Designing a minibinder against a Streptomyces SsgA family regulator

The target is an SsgA family sporulation and cell division regulator from Streptomyces.

Target sequence: MTVHVETVLNVPLDDGRLMPTRMGIAAELTPTPGLVVFPKLIDLFDYDDTIWHVTHVATGRMLPIDFPTDAHASAYAAAVGDLADWTSPTPTIDVPALIARADVHDGTVHQRVLDALTRKEN

Starting binder sequence: SDEEIVRIAQKLSRELADIWPLFRRMTREERREVVVKILRRLVPGDEEMFKIMLRIAKDMGEGRFQFQ

The two are predicted to dock like this:
């Protein structure tokens, strides 16, 4: 279900600074309050809809996991609803649990996150 | 000015959100044409601001969620 949400996008200013700005967007609603689904944003007018992301509405930031369809991303968003209060702009998250659930939903975790978790365990 | 850039970006984003069901189904080239038409309407007669906003639209992106 498509909904209009207010989220945060970074607007590059003329001098190169990135200004976090509350922007109205359309996104797909998920069963978890505070999480929506949106295709990979290349720029404001260009999307790669072979890759879907779960976006944290309060911050405008995507969870760093690539999903092959909007249905996969939505199912993942439902599955992780209990790992944090996603309506909070500063949620406390069980990150290993979040990452571990991605595989079950055909999510590909961004390599930088996997590398960071490996370094912390060692 | 920074304020004008932000205001125009907010208007552009809202207009694209209003047409999202159609916009999403467009080809990449069709989407670009729509953005150009919207920007021409939002900044009529100001070629410098039009060029700035078109560049900004191409550079806007989502951030990654920070853990911790």
């Amino acid at each position: 279900m498509t909904v209009h949400v207010e989220t945060v996008l970074n607007v590059p200013l003329d001098d190169g600074r990135l200004m976090p700005t509350r922007m109205g967007i359309a996104a797909e609603l998920t069963p978890t309050p505070g999480l929506v689904v949106f295709p990979k944003l290349i720029d404001l007018f260009d999307y790669d809809d072979t890759i879907w992301h779960v976006t944290h509405v309060a911050t405008g930031r995507m969870l760093p996991i690539d999903f092959p369809t909007d249905a996969h991303a939505s199912a993942y968003a439902a599955a992780v609803g209990d790992l944090a209060d996603w309506t909070s702009p500063t949620p406390t998250i069980d990150v290993p649990a979040l990452i571990a659930r991605a595989d079950v939903h055909d999510g590909t975790v961004h390599q930088r996150v996997l590398d960071a978790l490996t370094r912390k365990e060692n | 000015s920074d304020e004008e850039i932000v205001r125009i970006a907010q208007k552009l984003s809202r207009e694209l959100a209003d047409i999202w069901p159609l916009f999403r189904r467009m080809t990449r080239e069709e989407r670009r044409e729509v953005v150009v038409k919207i920007l021409r309407r939002l900044v009529p007669g100001d070629e410098e601001m039009f060029k700035i906003m078109l560049r900004i639209a191409k550079d806007m992106g989502e951030g990654r969620f920070q853990f911790q």

All structures and binding outcomes here are computed predictions, and none has been measured experimentally.

The first mutant carries R31N. In the starting design, which is the initial baseline, R31 in helix 2 forms a salt bridge with target D46 and packs against target Y47. The edit is predicted to be severely damaging. The model finds no reliable placement for the binder, possibly because a short, neutral asparagine cannot replace the charge pair.

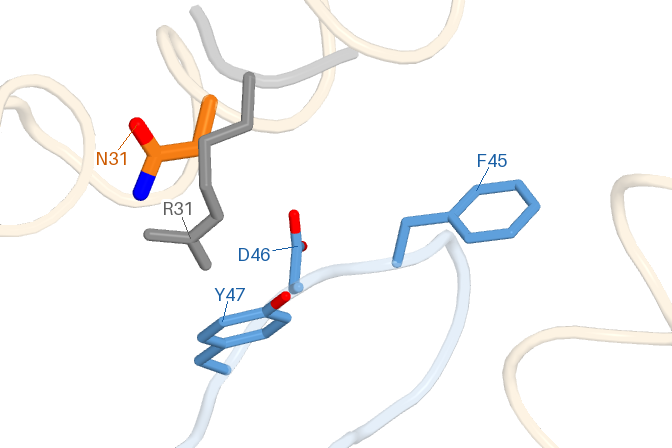
R31N near target F45, D46 and Y47, with the old side chain in gray, the new one in orange and target residues in blue. These views use one predicted model apiece and draw its polar contacts as dashes; the discussion ignores those that don't recur across predictions.

R31F puts an aromatic ring in place of the same arginine, next to target D46 and Y47. Predicted binding is greatly reduced, and the binder's position is again uncertain. Bulk alone does not appear to substitute for the positive charge.

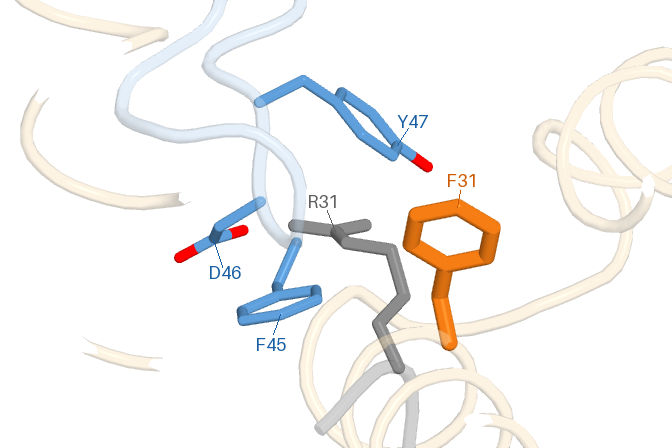
R31F near target F45, D46 and Y47.

M60K changes a methionine in the binder's C-terminal loop that lies against target L9, V11 and M23. The modelled interaction gets stronger, and this mutant becomes the baseline. The binder shifts: position 60 leaves the hydrophobic patch and makes a backbone hydrogen bond to target D43, while binder R64 replaces D59 against target P12. The gain may come from this rearrangement more than from any one contact of the lysine.

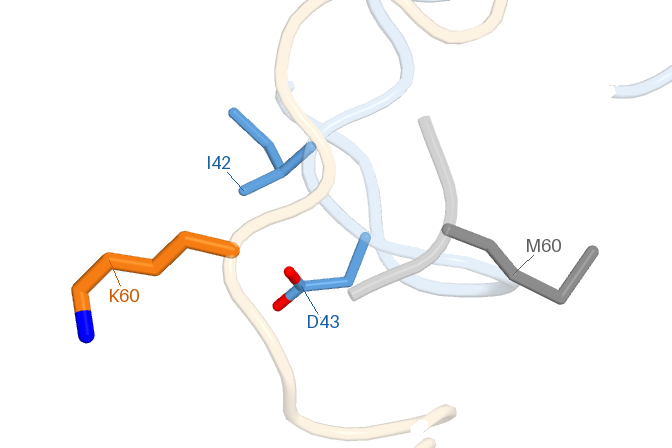
M60K near target I42 and D43, with the old binder overlaid on the new pose.

The next mutant combines R31E, at the salt bridge to target D46, with Q68L, at a terminal residue that only grazes target R61. It is far less likely to bind, by the model, and yields no dependable pose. Glutamate would be expected to repel D46, although the effects of the two edits cannot be separated.

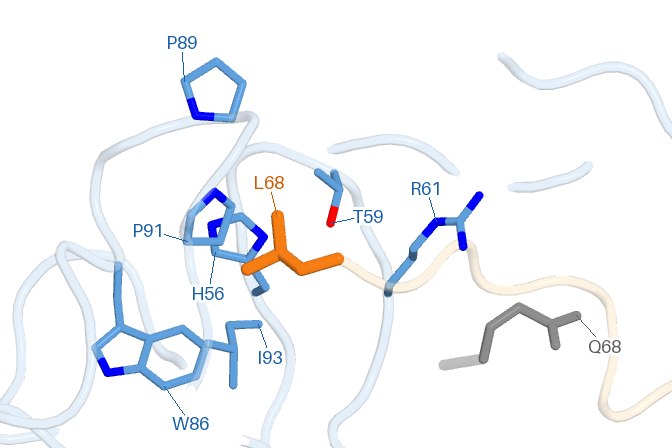
Q68L near target H56, T59, R61 and W86, with the mutant overlaid on the earlier design's pose.

A9L enlarges a helix 1 residue that rests on target V11. The edit is predicted to weaken binding. The leucine keeps V11 and reaches target L44, and binder A57 gains contact with target F45, but binder F65 comes away from target L9. These contacts do not clearly explain the decline.

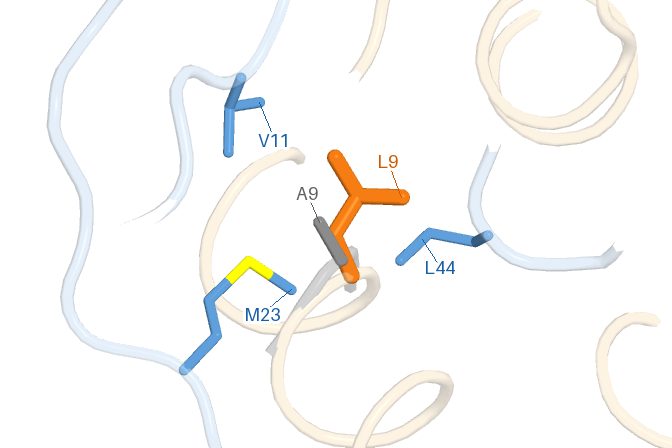
A9L near target V11, M23 and L44.

R31M replaces the arginine that pairs with target D46 with a long, uncharged side chain. The modelled interaction gets much weaker. Methionine packs against target F45 and Y47, but the salt bridge is gone, as is the backbone hydrogen bond from binder A17 to target H4. Together with the other edits at 31, this suggests that charge matters more here than packing.

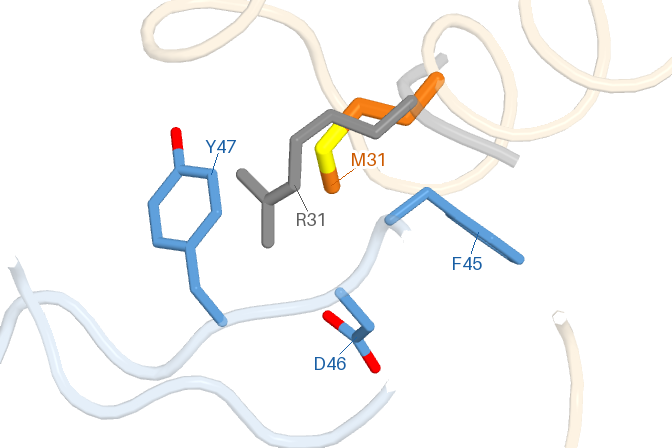
R31M near target F45, D46 and Y47.

I5L and K60A are tested together. I5 in helix 1 contacts target L13, and K60 makes the backbone hydrogen bond to target D43. Predicted binding is reduced. The pose moves, leaving binder L5 only brushing target D14 and A60 only brushing target N10 and P12. Binder F65 trades target L9 for residues 61 to 63. Either edit could be responsible.

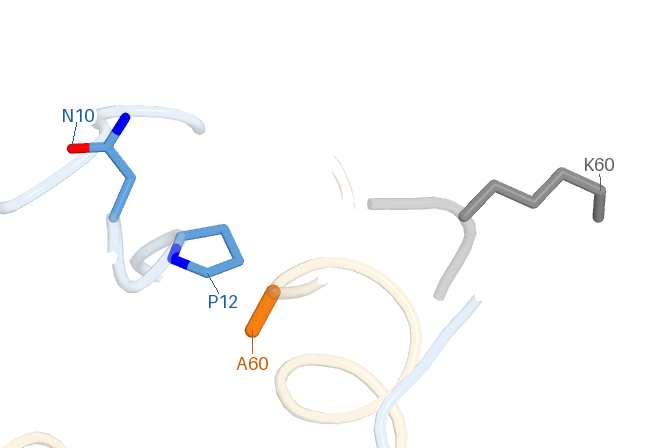
K60A near target N10 and P12, with the old binder overlaid on the new pose.

K58F changes a lysine at the end of helix 3 that has only marginal contact with target D43. The edit is predicted to be advantageous and is carried into the baseline. The ring lies against target F45 and D46, and neighboring binder A57 gains packing and a backbone hydrogen bond with F45. A better fit to this target loop probably outweighs the loss of contact between binder R64 and target P12.

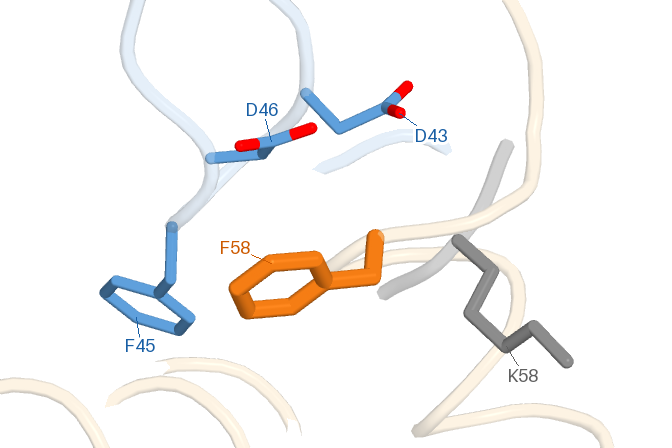
K58F near target D43, F45 and D46.

S13T is paired with F67Q. S13 in helix 1 hydrogen-bonds to the backbone of target G24 and touches target F45, while F67 in the loop sits among target L9, I25, F38, L41, T55 and G60. The pair is predicted to weaken binding sharply. Threonine packs against target M23, G24, I25 and F45 without the hydrogen bond, and glutamine hardly engages the target. Losing either the polar contact or the buried ring could account for the drop.

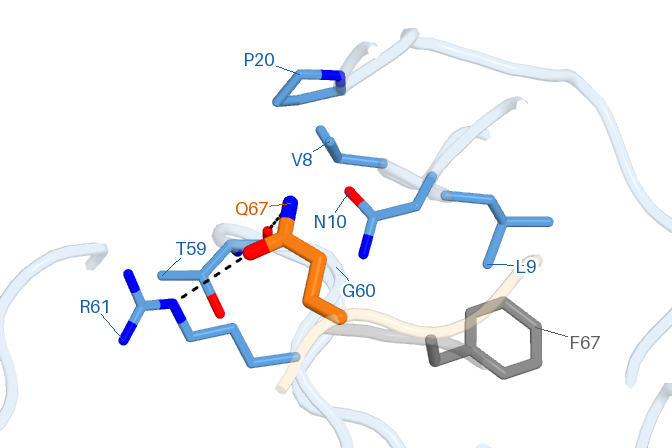
F67Q near target V8, L9, N10, G60 and R61.

L12V and F23Y alter helix 1 residues that contact target F45 and Y47, respectively. Predicted binding is improved, and both edits enter the baseline. Valine keeps F45, while tyrosine keeps Y47 and adds a hydrogen bond to the F45 backbone. Binder A9, A17 and I56 also gain contact with target M23, H4 and V11, respectively. The added hydroxyl is a plausible contributor, but neither edit is tested alone.

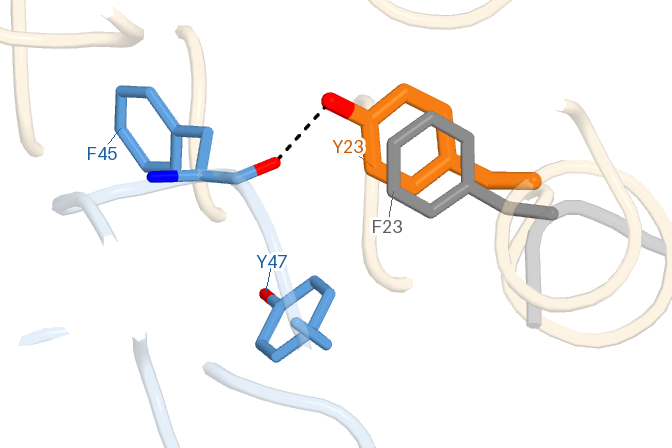
F23Y near target F45 and Y47.

Another mutant combines Y23R, F58L and F65L. Y23 bonds to the backbone of target F45 and packs against target Y47, and F58 touches target D46. F65, in the loop, makes a backbone hydrogen bond with target N10 and covers target P12, L41, D43 and L44. The set is predicted to be tolerated, with about the same binding, and the baseline stays. Binder R23 makes little contact, but L58 keeps D46, and L65 packs against N10, L41 and D43. Binder R32 takes over the D46 salt bridge from R31, which may help offset the losses.

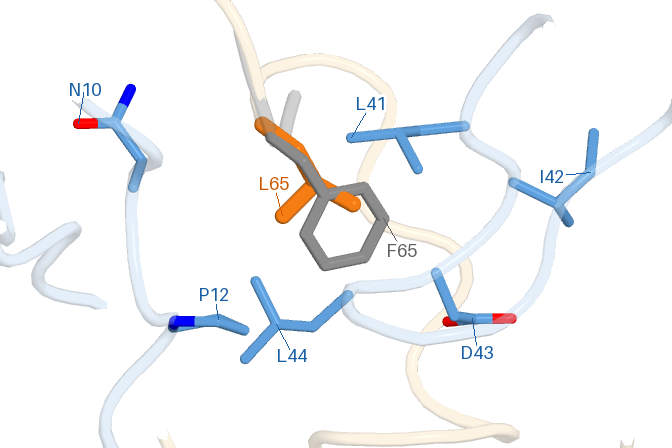
F65L near target N10, P12, L41, D43 and L44.

L16H and I56W change a helix 1 leucine against target F45 and a helix 3 isoleucine against target V11, P12 and L44. The modelled interaction gets far weaker. Histidine still meets F45, but tryptophan has only a backbone hydrogen bond with L44, and binder I5, V6 and A9 lose target L13, M19 and M23. A polar group beside F45 or an oversized ring at 56 may disturb the hydrophobic fit.

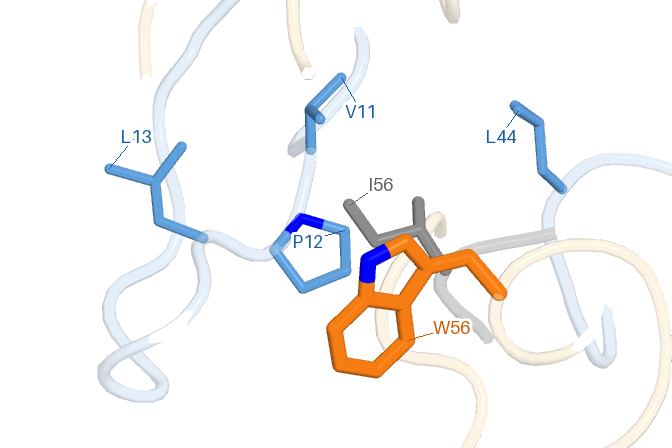
I56W near target V11, P12, L13 and L44.

Q10D, W20V and F67H are introduced together. In helix 1, Q10 contacts target T21 and M23 and bonds to the target R22 backbone, while W20 covers target A26, P39 and Y47. F67 now lies against target N10 and R61, with a backbone hydrogen bond to target M62. The combination is predicted to be highly damaging. Aspartate bonds to the target G24 backbone instead, and valine retains only A26, whereas histidine preserves much of what F67 did. The contacts point toward the shortened helix 1 side chains, without proving them the cause.

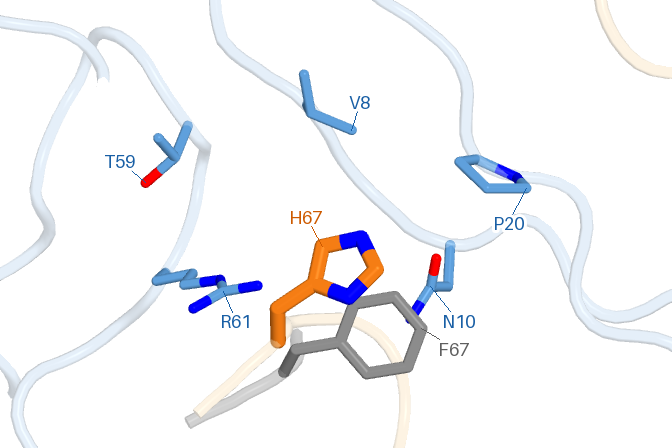
F67H near target V8, N10, T59 and R61.

The next mutant carries F58L, K60I and Q68K. F58 touches target D46. K60 contacts target P12, forms a salt bridge with target D14 and keeps its backbone bond to target D43. Q68 now hydrogen-bonds to target R61 and H110 and packs against target M62, P64 and H110. Predicted binding falls steeply. Binder L58 only skims D43, and neither I60 nor K68 holds a lasting contact. Since F58L appeared in a tolerated set, the loop edits are the likelier cause.

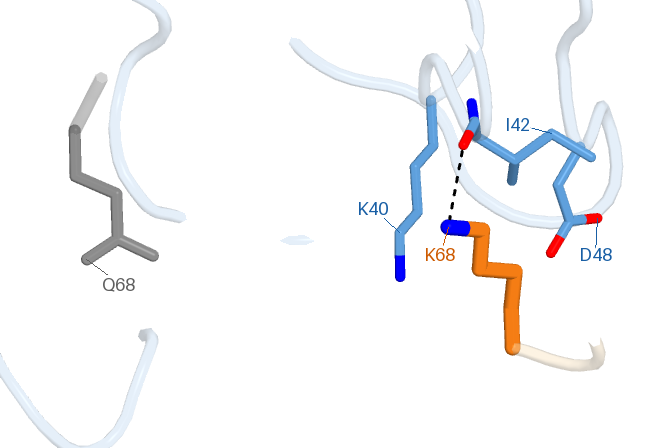
Q68K near target K40, I42 and D48, with the old binder overlaid on the new pose.

L16Y, A57N and F67Q change two residues that lie against target F45, along with the ring beside target N10, R61 and M62. This mutant is much less likely to bind, by the model. Tyrosine keeps F45, asparagine bonds to the backbone of target L44 and F45, and glutamine moves to target L9 and T55. Binder S13, A17 and I56 lose packing against target F45, H4 and V11, respectively. The new hydrogen bonds may not repay the disturbed fit, although no single edit can be blamed.

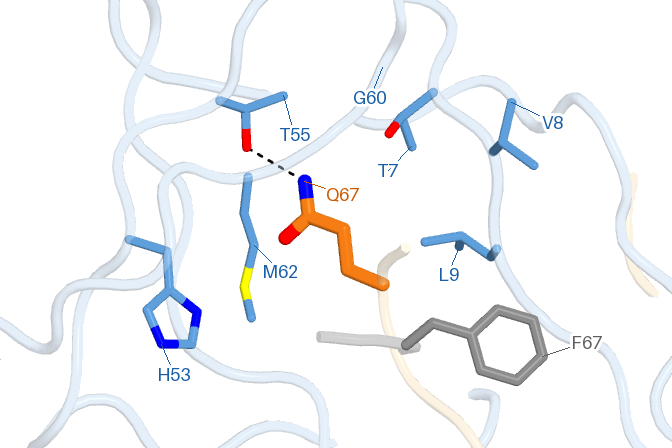
F67Q near target V8, L9, T55, G60 and M62, with the old binder overlaid on the new pose.

S13G is combined with K60H. S13 bonds to the target G24 backbone and touches target M23 and F45, while K60 engages target P12, D14 and D43. The pair is predicted to weaken binding greatly. Glycine makes only faint contact, and histidine keeps just the backbone bond to D43. The loss of the serine hydroxyl and of the lysine's charge may both matter, and glycine may also loosen the helix.

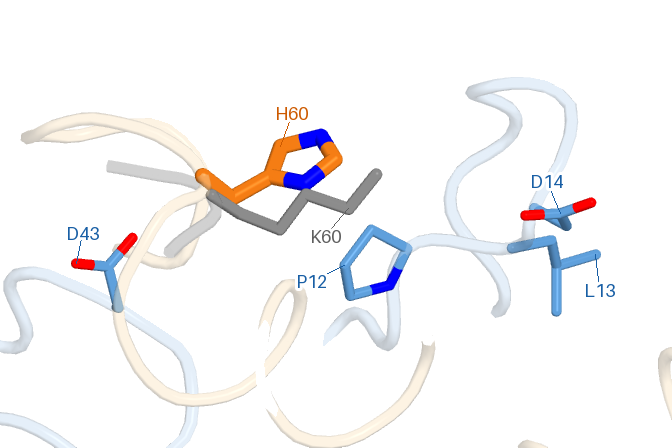
K60H near target P12, L13, D14 and D43.

A9L, A17V and F65L are tested as a set. A9 now touches target M23, and A17 packs against target H4, I25 and A26, with a backbone hydrogen bond to H4. F65 bonds to the target N10 backbone and covers target P12, L41, D43 and L44. The set is predicted to strengthen binding and becomes the baseline. Binder L9 spans target V11, M23, L44 and F45. V17 keeps the packing but not the hydrogen bond, and L65 keeps its predecessor's contacts except L44. Because A9L alone was predicted to be damaging, its effect seems to depend on context. The smaller residue at 65 may leave it room near L44, though the baseline has also changed in between.

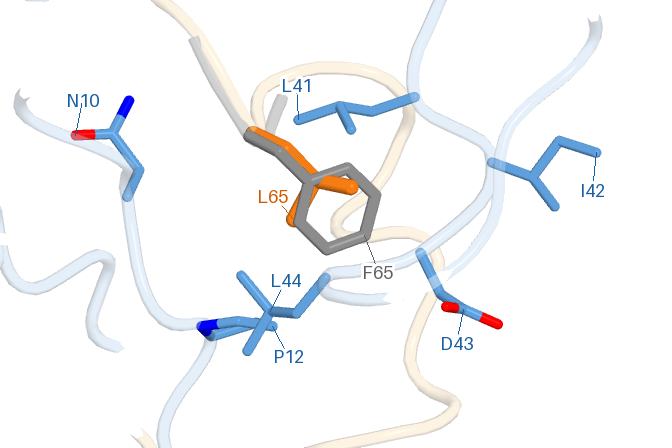
F65L near target N10, P12, L41, D43 and L44.

This mutant is the best design overall, with much stronger predicted binding than the start and a confidently modelled interface. It carries A9L, L12V, A17V, F23Y, K58F, M60K and F65L.

Final binder sequence: SDEEIVRILQKVSRELVDIWPLYRRMTREERREVVVKILRRLVPGDEEMFKIMLRIAFDKGEGRLQFQ

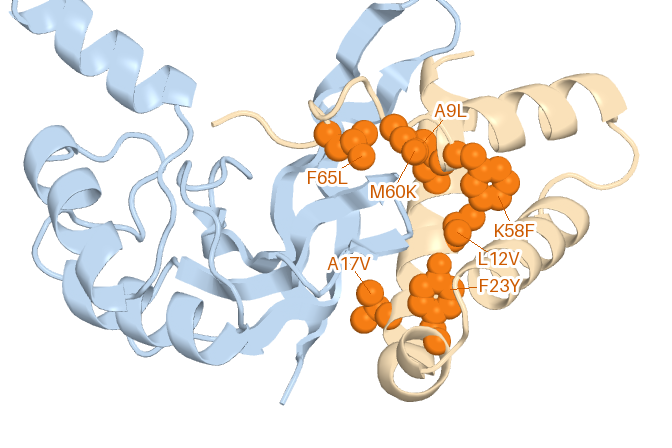
The final complex, with the target in pale blue, the binder in pale orange and side chains that differ from the start as orange spheres.

The predictions favor a binder that surrounds target F45 with small to medium hydrophobic side chains, here L9, V12, L16, V35 and A57, and offers the target D46 beside it a positive charge. Arginine at binder position 31 is the clearest preference, since every replacement tried there greatly reduces predicted binding. Along helix 1, the favored design has V17 and W20 around target A26, and polar groups at Q10 and Y23 that reach the target backbone. Phenylalanine at 58 and lysine at 60 each improve predicted binding alone, although the final contacts do little to explain why. The binder's tail, through L65, Q66, F67 and Q68, pairs with the backbone of target N10, R61 and M62 and packs around target L41.

Beyond an uncharged or acidic residue at 31, the evidence on what to avoid comes mostly from combined edits and is less certain. The predictions disfavor mutants that replace S13, K60, F67 or Q68, shorten Q10 and W20, put polar side chains at 16 or 57, or place tryptophan at 56. Leucine at 9 is favored only in the company of other edits, so added bulk there should be judged together with its neighbors.